Mutations in a minibinder against 3-methyl-2-oxobutanoate hydroxymethyltransferase

The target is 3-methyl-2-oxobutanoate hydroxymethyltransferase from Alphaproteobacteria, possibly a single domain of it. The site consists of an exposed β-strand with its neighboring helices and loops. No binder described here has been made or assayed, and all structures and binding effects are computed.

Target sequence: MQLGLSESARVTTVDEARYRINKPNSRPRSSRIIALDATGERVLKSLAGMAWNDAKFLKYVRARPATDQLASLPVDAVLKDLDGNETSLNAEVAGADVTMMLIGSGSPAGAAEVVGNCCFVHGKLATGIVLNAGEGGADLAATLKAIRPYAAMLVVSTAEDYVAEILTSLRV

Starting binder sequence: QRRLEVRFNPDGTVEIEVDGFTIILNLGDSLRRIRTYEEDEDRVRIVFELKKGELTIEMGIDDVERFFRRQ

Backbone model:
């Protein structure tokens, strides 16, 4: 069935749902969830008590030069886990199946570019999760414009309540 | 051309399927309707109206298979 409706997508009714194959998302994945601002960090801390398959919750601290002798590796970054332990963006992206950026209402264009290029060089997918908890408009549009080139999937939520279900749906 | 389907299950979950790859969102009673759906050659964007706010999902269609592939 094609979905090409103008104002709202065509929605499968309960009766129609009986005829489709109910296939859940694929196998659990190794994930890195990187908060790009203080709002993202706060949300990750609130989620840390839940059970996740194979995820590391990290925050972006600052860009740093790559120590790459091959010249093809991207600019690196200092990341920290929620306990304050440092790690390398290149190492974390290389060791994961997927990397996700979590952004509040800040302007993380520089951090998003660094993370996105790292994922691209390592051949890994990147997802952007943008929290727009109240004051949308120009700030949201600017944030999305900065992230969209680097995110294969982009999720925008007006409430923090849905982040846990989004991560679960993405097999985090 | 790839096709995207959106289905509501009787248990309150929403399935988003692209060429055999399925994302399941457990929105339950929170989902009121799909407010908008936009698709072009490279991208799909879906806006869900929820009891408390809204949720937008935008995906690069060619990358969705790599992201959600089971095998």
């Amino acid at each position: 069935m094609q979905l090409g409706l103008s104002e709202s997508a065509r929605v499968t009714t309960v009766d129609e749902a009986r005829y489709r194959i109910n296939k859940p998302n694929s196998r659990p994945r190794s994930s890195r969830i990187i908060a790009l601002d203080a709002t993202g960090e706060r949300v990750l801390k609130s989620l840390a008590g839940m059970a996740w398959n194979d995820a590391k919750f990290l925050k972006y601290v600052r860009a740093r030069p790559a120590t790459d002798q091959l010249a093809s590796l991207p600019v690196d970054a200092v990341l920290k886990d929620l306990d304050g332990n440092e790690t390398s963006l290149n190492a974390e992206v290389a060791g994961a199946d997927v990397t996700m950026m979590l952004i509040g209402s800040g302007s993380p264009a520089g951090a998003a570019e660094v993370v996105g290029n790292c994922c691209f060089v390592h051949g890994k997918l990147a997802t952007g999760i943008v929290l727009n908890a109240g004051e949308g408009g120009a700030d949201l549009a600017a944030t999305l414009k900065a992230i969209r080139p680097y995110a294969a999937m982009l999720v925008v939520s007006t409430a923090e309540d849905y982040v846990a279900e989004i991560l679960t749906s993405l097999r985090v | 051309q790839r096709r995207l389907e959106v289905r509501f299950n009787p248990d309150g979950t929403v399935e988003i399927e692209v060429d055999g790859f399925t994302i399941i969102l457990n929105l339950g009673d929170s989902l009121r309707r799909i407010r908008t759906y936009e698709e072009d050659e490279d991208r799909v964007r879906i806006v869900f109206e929820l009891k408390k706010g809204e949720l937008t999902i935008e995906m690069g269609i060619d990358d969705v298979e790599r992201f959600f592939r089971r095998q």

The 71-residue binder pairs its sixth strand, backbone to backbone, with the target stretch from A152 to T158. All mutations are in the binder, and each mutant is made from, and compared with, the best design so far.

(1) E15R probably makes no real difference to predicted affinity. Binder E15, in the second strand, forms a salt bridge with target R20, whereas the arginine only grazes target D15 and E16 in a shifted pose. The bridge seems dispensable, and the starting design is retained.

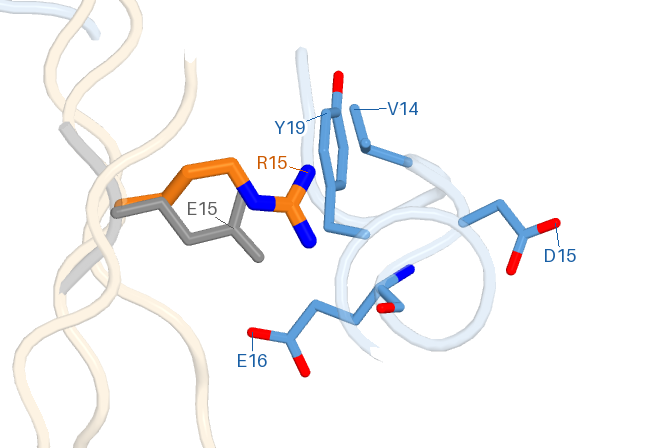
E15R near target D15 and E16, with the old binder overlaid on the new pose, the old side chain in gray, the new one in orange and target residues in blue. The close-ups each come from a single predicted structure, whose polar contacts are dashed; the text follows the consensus of the predictions, so the two can differ.

(2) Per the model, L50M with G60R greatly enhances recognition of the target. Methionine 50, in the fifth strand, rests on target Y162 as leucine did. Arginine 60, in the pairing strand, keeps the backbone bond to target A152, packs against that residue and adds hydrogen bonds to the backbone of target R148, P149 and A151. The pose shifts, and binder R43 also bonds to the target R148 backbone. Arginine suits exposed carbonyl oxygens and plausibly drives the gain, although neither mutation is examined alone. Both are carried forward.

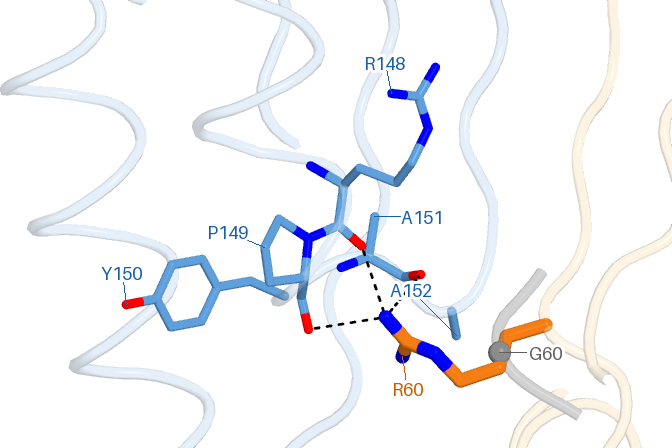
G60R beside target residues R148 to A152.

(3) In the presence of N26Y, predicted binding appears unaffected. This binder loop position hydrogen-bonds to target S169 through its backbone, which either residue can do. The ring adds packing on target I21 as the pose shifts, without evident benefit, and is not kept.

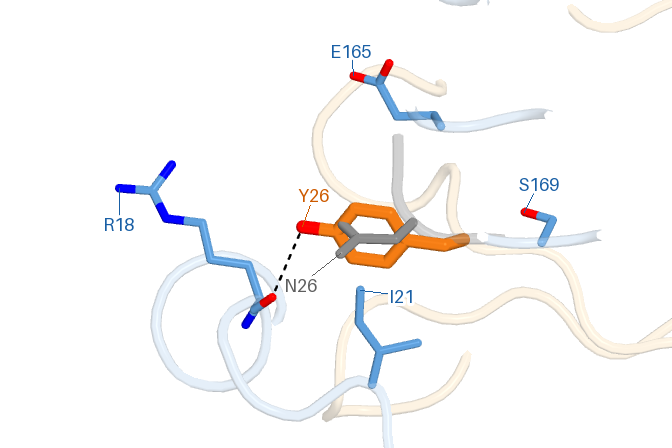
N26Y with target I21, E165 and S169.

(4) R66Y is expected to cause a large loss in affinity. Binder R66, in the helix, packs on target L125 and bonds to the backbone of target G123. Tyrosine keeps the packing but bonds instead to the target D97 backbone and, through its own backbone, to target R29. In the altered pose, binder R43 loses its hold on target R148. The flexible arginine may fit this edge better than a rigid ring, and it stays.

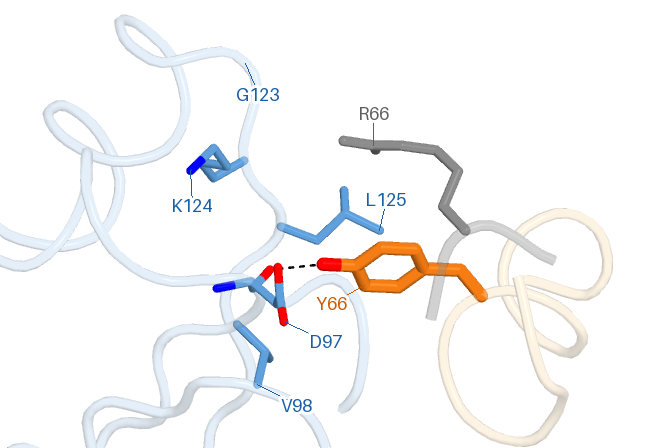
R66Y among target D97, G123 and L125.

(5) The model indicates that R7K with E58K severely impairs recognition. Position 7, in the first strand, hardly reaches the target with either side chain. Binder E58, in the pairing strand, forms a salt bridge with target R148; lysine preserves the backbone bond to target L154 but sets a positive charge beside that arginine. The pose moves, and binder R43 also loses contact with target R148. Charge reversal is the likelier cause, though it is not isolated. Neither mutation is kept.

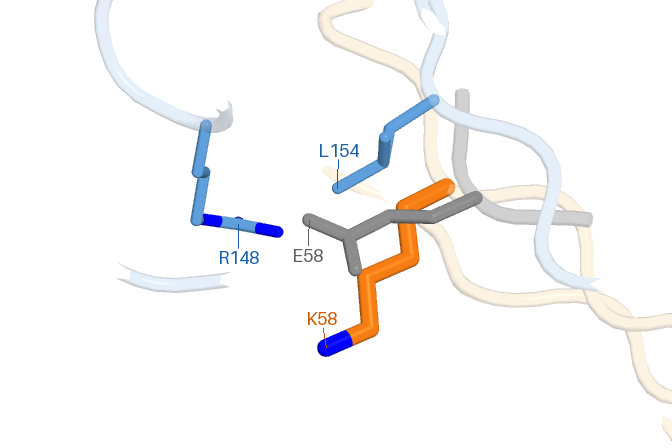
E58K with target R148 and L154.

(6) With L25F, modelled binding appears essentially unchanged. Binder L25, in the third strand, just brushes target S169, while phenylalanine packs on target M153, S169 and L170 in a shifted pose. Added hydrophobic contact need not improve a design, and leucine is retained.

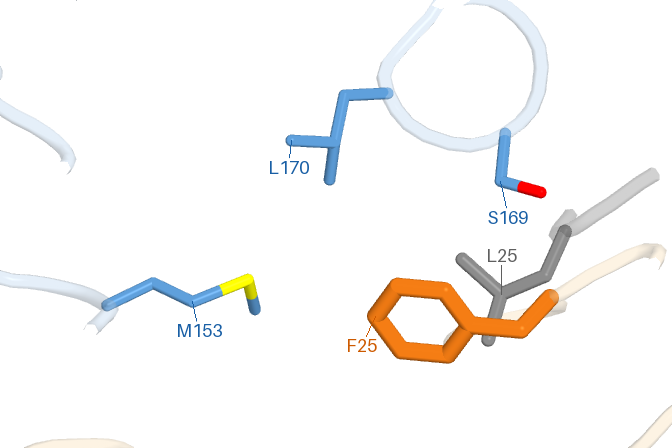
L25F with target M153, S169 and L170.

(7) F8I gives a large predicted gain in affinity. Neither residue at this first-strand position makes steady contact with the target, so the contacts do not explain the result. The pose shifts, and an indirect effect of the strand-favoring isoleucine on the binder's fold is one possibility. F8I is carried forward.

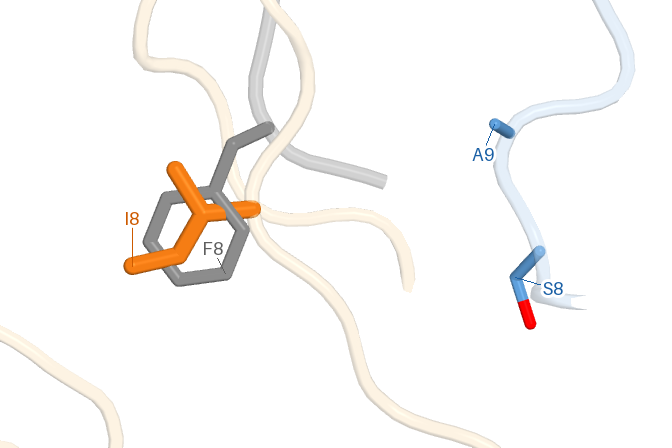
F8I with target S8 and A9.

(8) According to the model, R43I with F68A strongly impairs recognition. Binder R43, in the fifth strand, packs on target R148 and bonds to its backbone despite their like charges. Binder F68, just past the helix, packs on target N25 and M153. Neither replacement maintains any target contact, and the shifted binder also loses contacts with target S169, Y162 and D161. Either loss could be responsible, and both original residues stay.

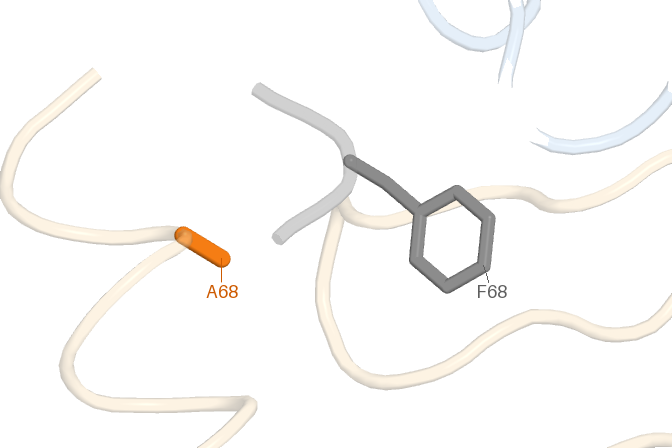
F68A, with the old binder overlaid on the new pose and no target residue near enough to draw.

(9) In the presence of F67L and R69P, predicted binding appears enhanced. Binder F67, in the helix, packs on target R29, V98, L125, M153 and L170. Leucine covers a smaller patch, target A152 and M153, and keeps the backbone bond to target R29 but not that to R171. In the following loop, proline trades a backbone bond to target R171 for packing on target R29. The pose shifts and contacts thin overall, so the gain may reflect a better fit or a stiffer tail. The pair is carried forward, with individual contributions unresolved.

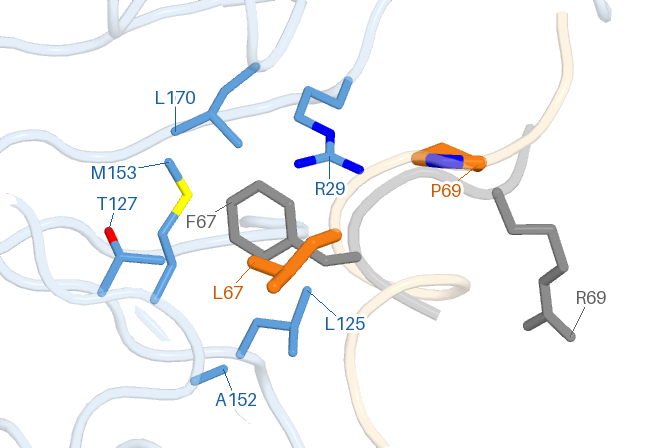
F67L and R69P near target R29, A152 and M153, with the old binder overlaid on the new pose.

(10) N26Q with S30G probably leaves predicted affinity where it is. Glutamine preserves the backbone bond to target S169, as tyrosine did. Glycine gives up most of the packing of binder loop residue S30 on target Y162, but binder K52 now packs on that ring, perhaps compensating. The pair is not adopted.

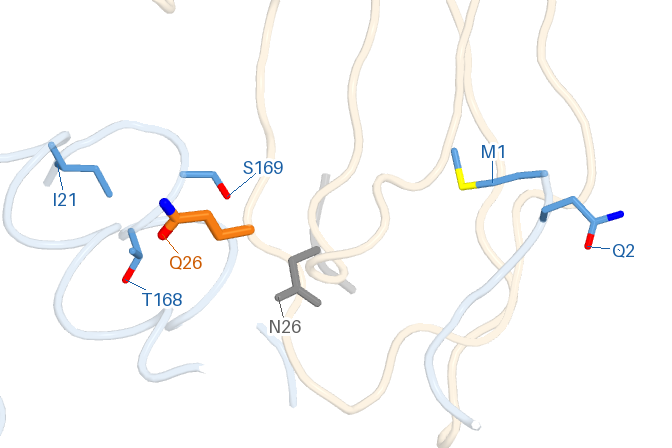
N26Q with target I21, T168 and S169.

(11) Per the model, G53L with E58R greatly impairs recognition. No reliable pose emerges, so the new contacts are unknown. Binder G53 lies in the loop before the pairing strand, only skimming target T158, and leucine might strain that turn. E58R removes the salt bridge with target R148. Both mutants with a positive residue at 58 fare badly, which suggests repulsion, although each carries a second mutation. The pair is dropped.

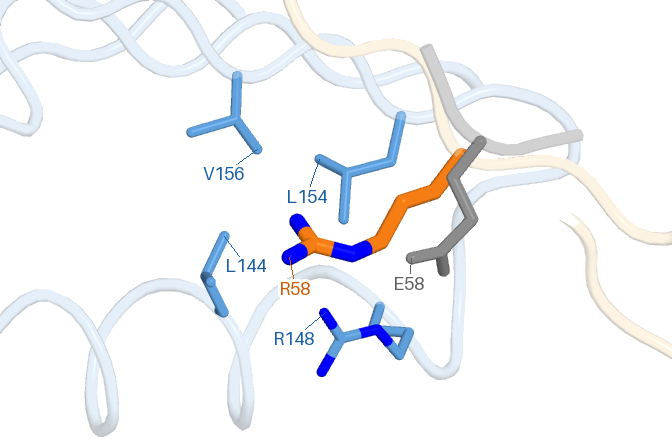
E58R near target R148 and L154, with the mutant overlaid on the earlier design's pose.

(12) With E41G and K51A present, computed binding appears unaffected. Both lie in binder loops: position 41 has no steady target contact, and position 51 only grazes target Y162, before and after. These charges seem to contribute little, and the mutations are not kept.

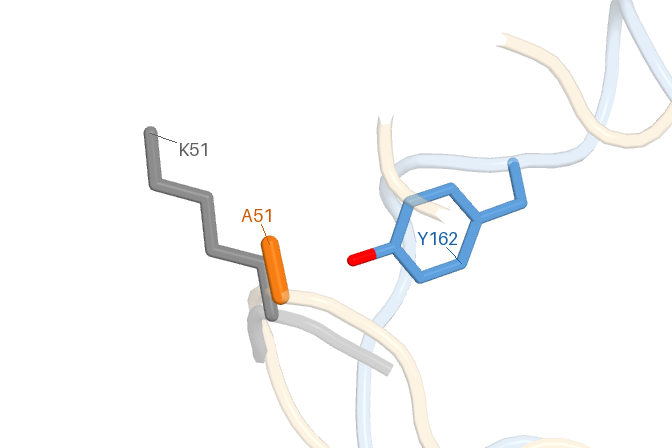
K51A with target Y162.

(13) D29P is expected to make no real difference to affinity. Neither aspartate nor proline at this binder loop position holds a contact with the target. The loop apparently tolerates the constraint without profiting from it, and aspartate stays.

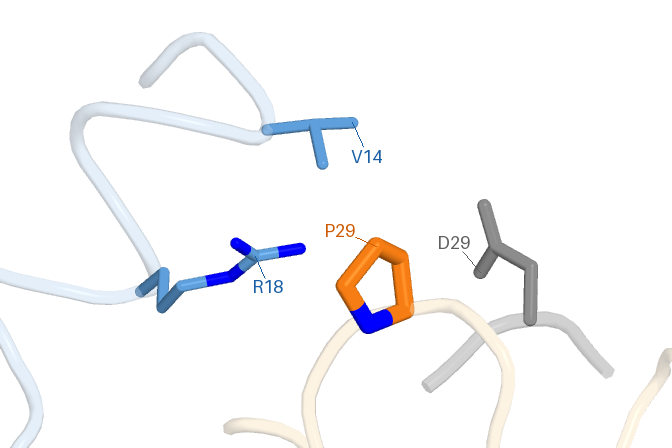
D29P with target V14 and R18.

(14) The model suggests that F48L leaves recognition intact. This fifth-strand position lacks steady target contact in either form. Small changes elsewhere may cancel, as when binder L55 loses packing on target V155 and gains it on target Y162. F48L is not adopted.

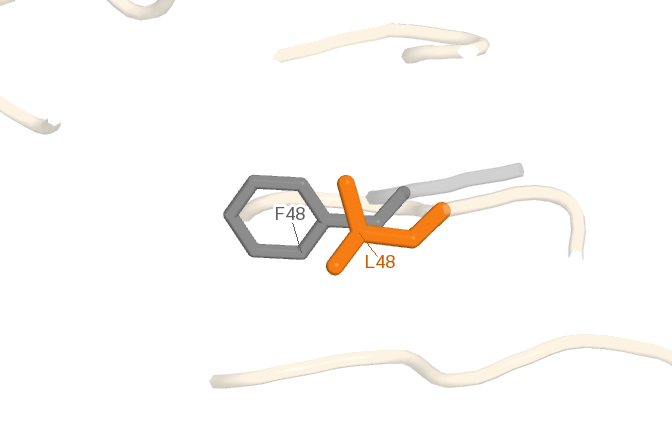
F48L, with no target residue near enough to draw.

(15) In the presence of Q1S and S30G, predicted binding appears unchanged. The binder's first residue makes no lasting target contact either way. Glycine 30 again withdraws from target Y162, while binder K52 and L55 pack on it, suggesting that the serine is replaceable. Neither mutation is kept.

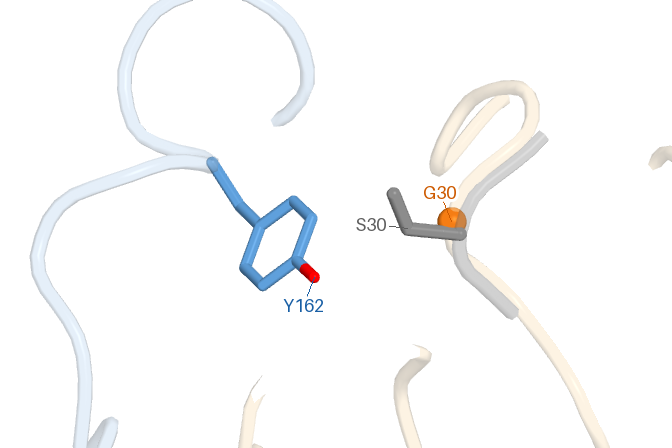
S30G with target Y162.

The best design overall is mutant 9, which carries F8I, L50M, G60R, F67L and R69P. It is predicted to bind far better than the starting design, with a confidently modelled interface.

Final binder sequence: QRRLEVRINPDGTVEIEVDGFTIILNLGDSLRRIRTYEEDEDRVRIVFEMKKGELTIEMRIDDVERLFPRQ

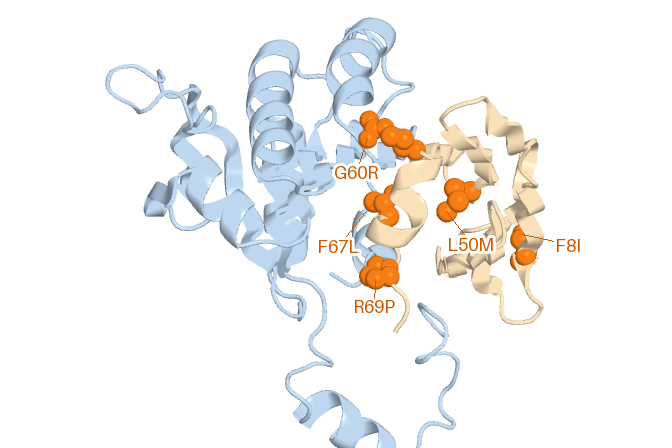
The whole final complex, with the target in pale blue, the binder in pale orange and side chains that differ from the start as orange spheres.

The predictions favor a binder whose residues 54, 56, 58 and 60 pair with the backbone of target T158, V156, L154 and A152. Around target R148, they favor an acid at binder 58 for the salt bridge and arginines at 43 and 60 to bond to nearby backbone. Arginine is also preferred at binder 66, against target G123 and L125. Hydrophobic side chains at binder 55, 57, 59, 67 and 68 cover the patch around target M153, V155 and L170. Binder M50 and K52 engage target Y162 and D161, P69 rests on target R29, and isoleucine is favored over phenylalanine at 8 despite making no steady contact.

The changes to avoid, on these predictions, are tyrosine at binder 66 and, judging from double mutants, a positive charge at 58 or the joint loss of R43 and F68. Aromatic rings at binder 25 or 26 add contact but no predicted benefit.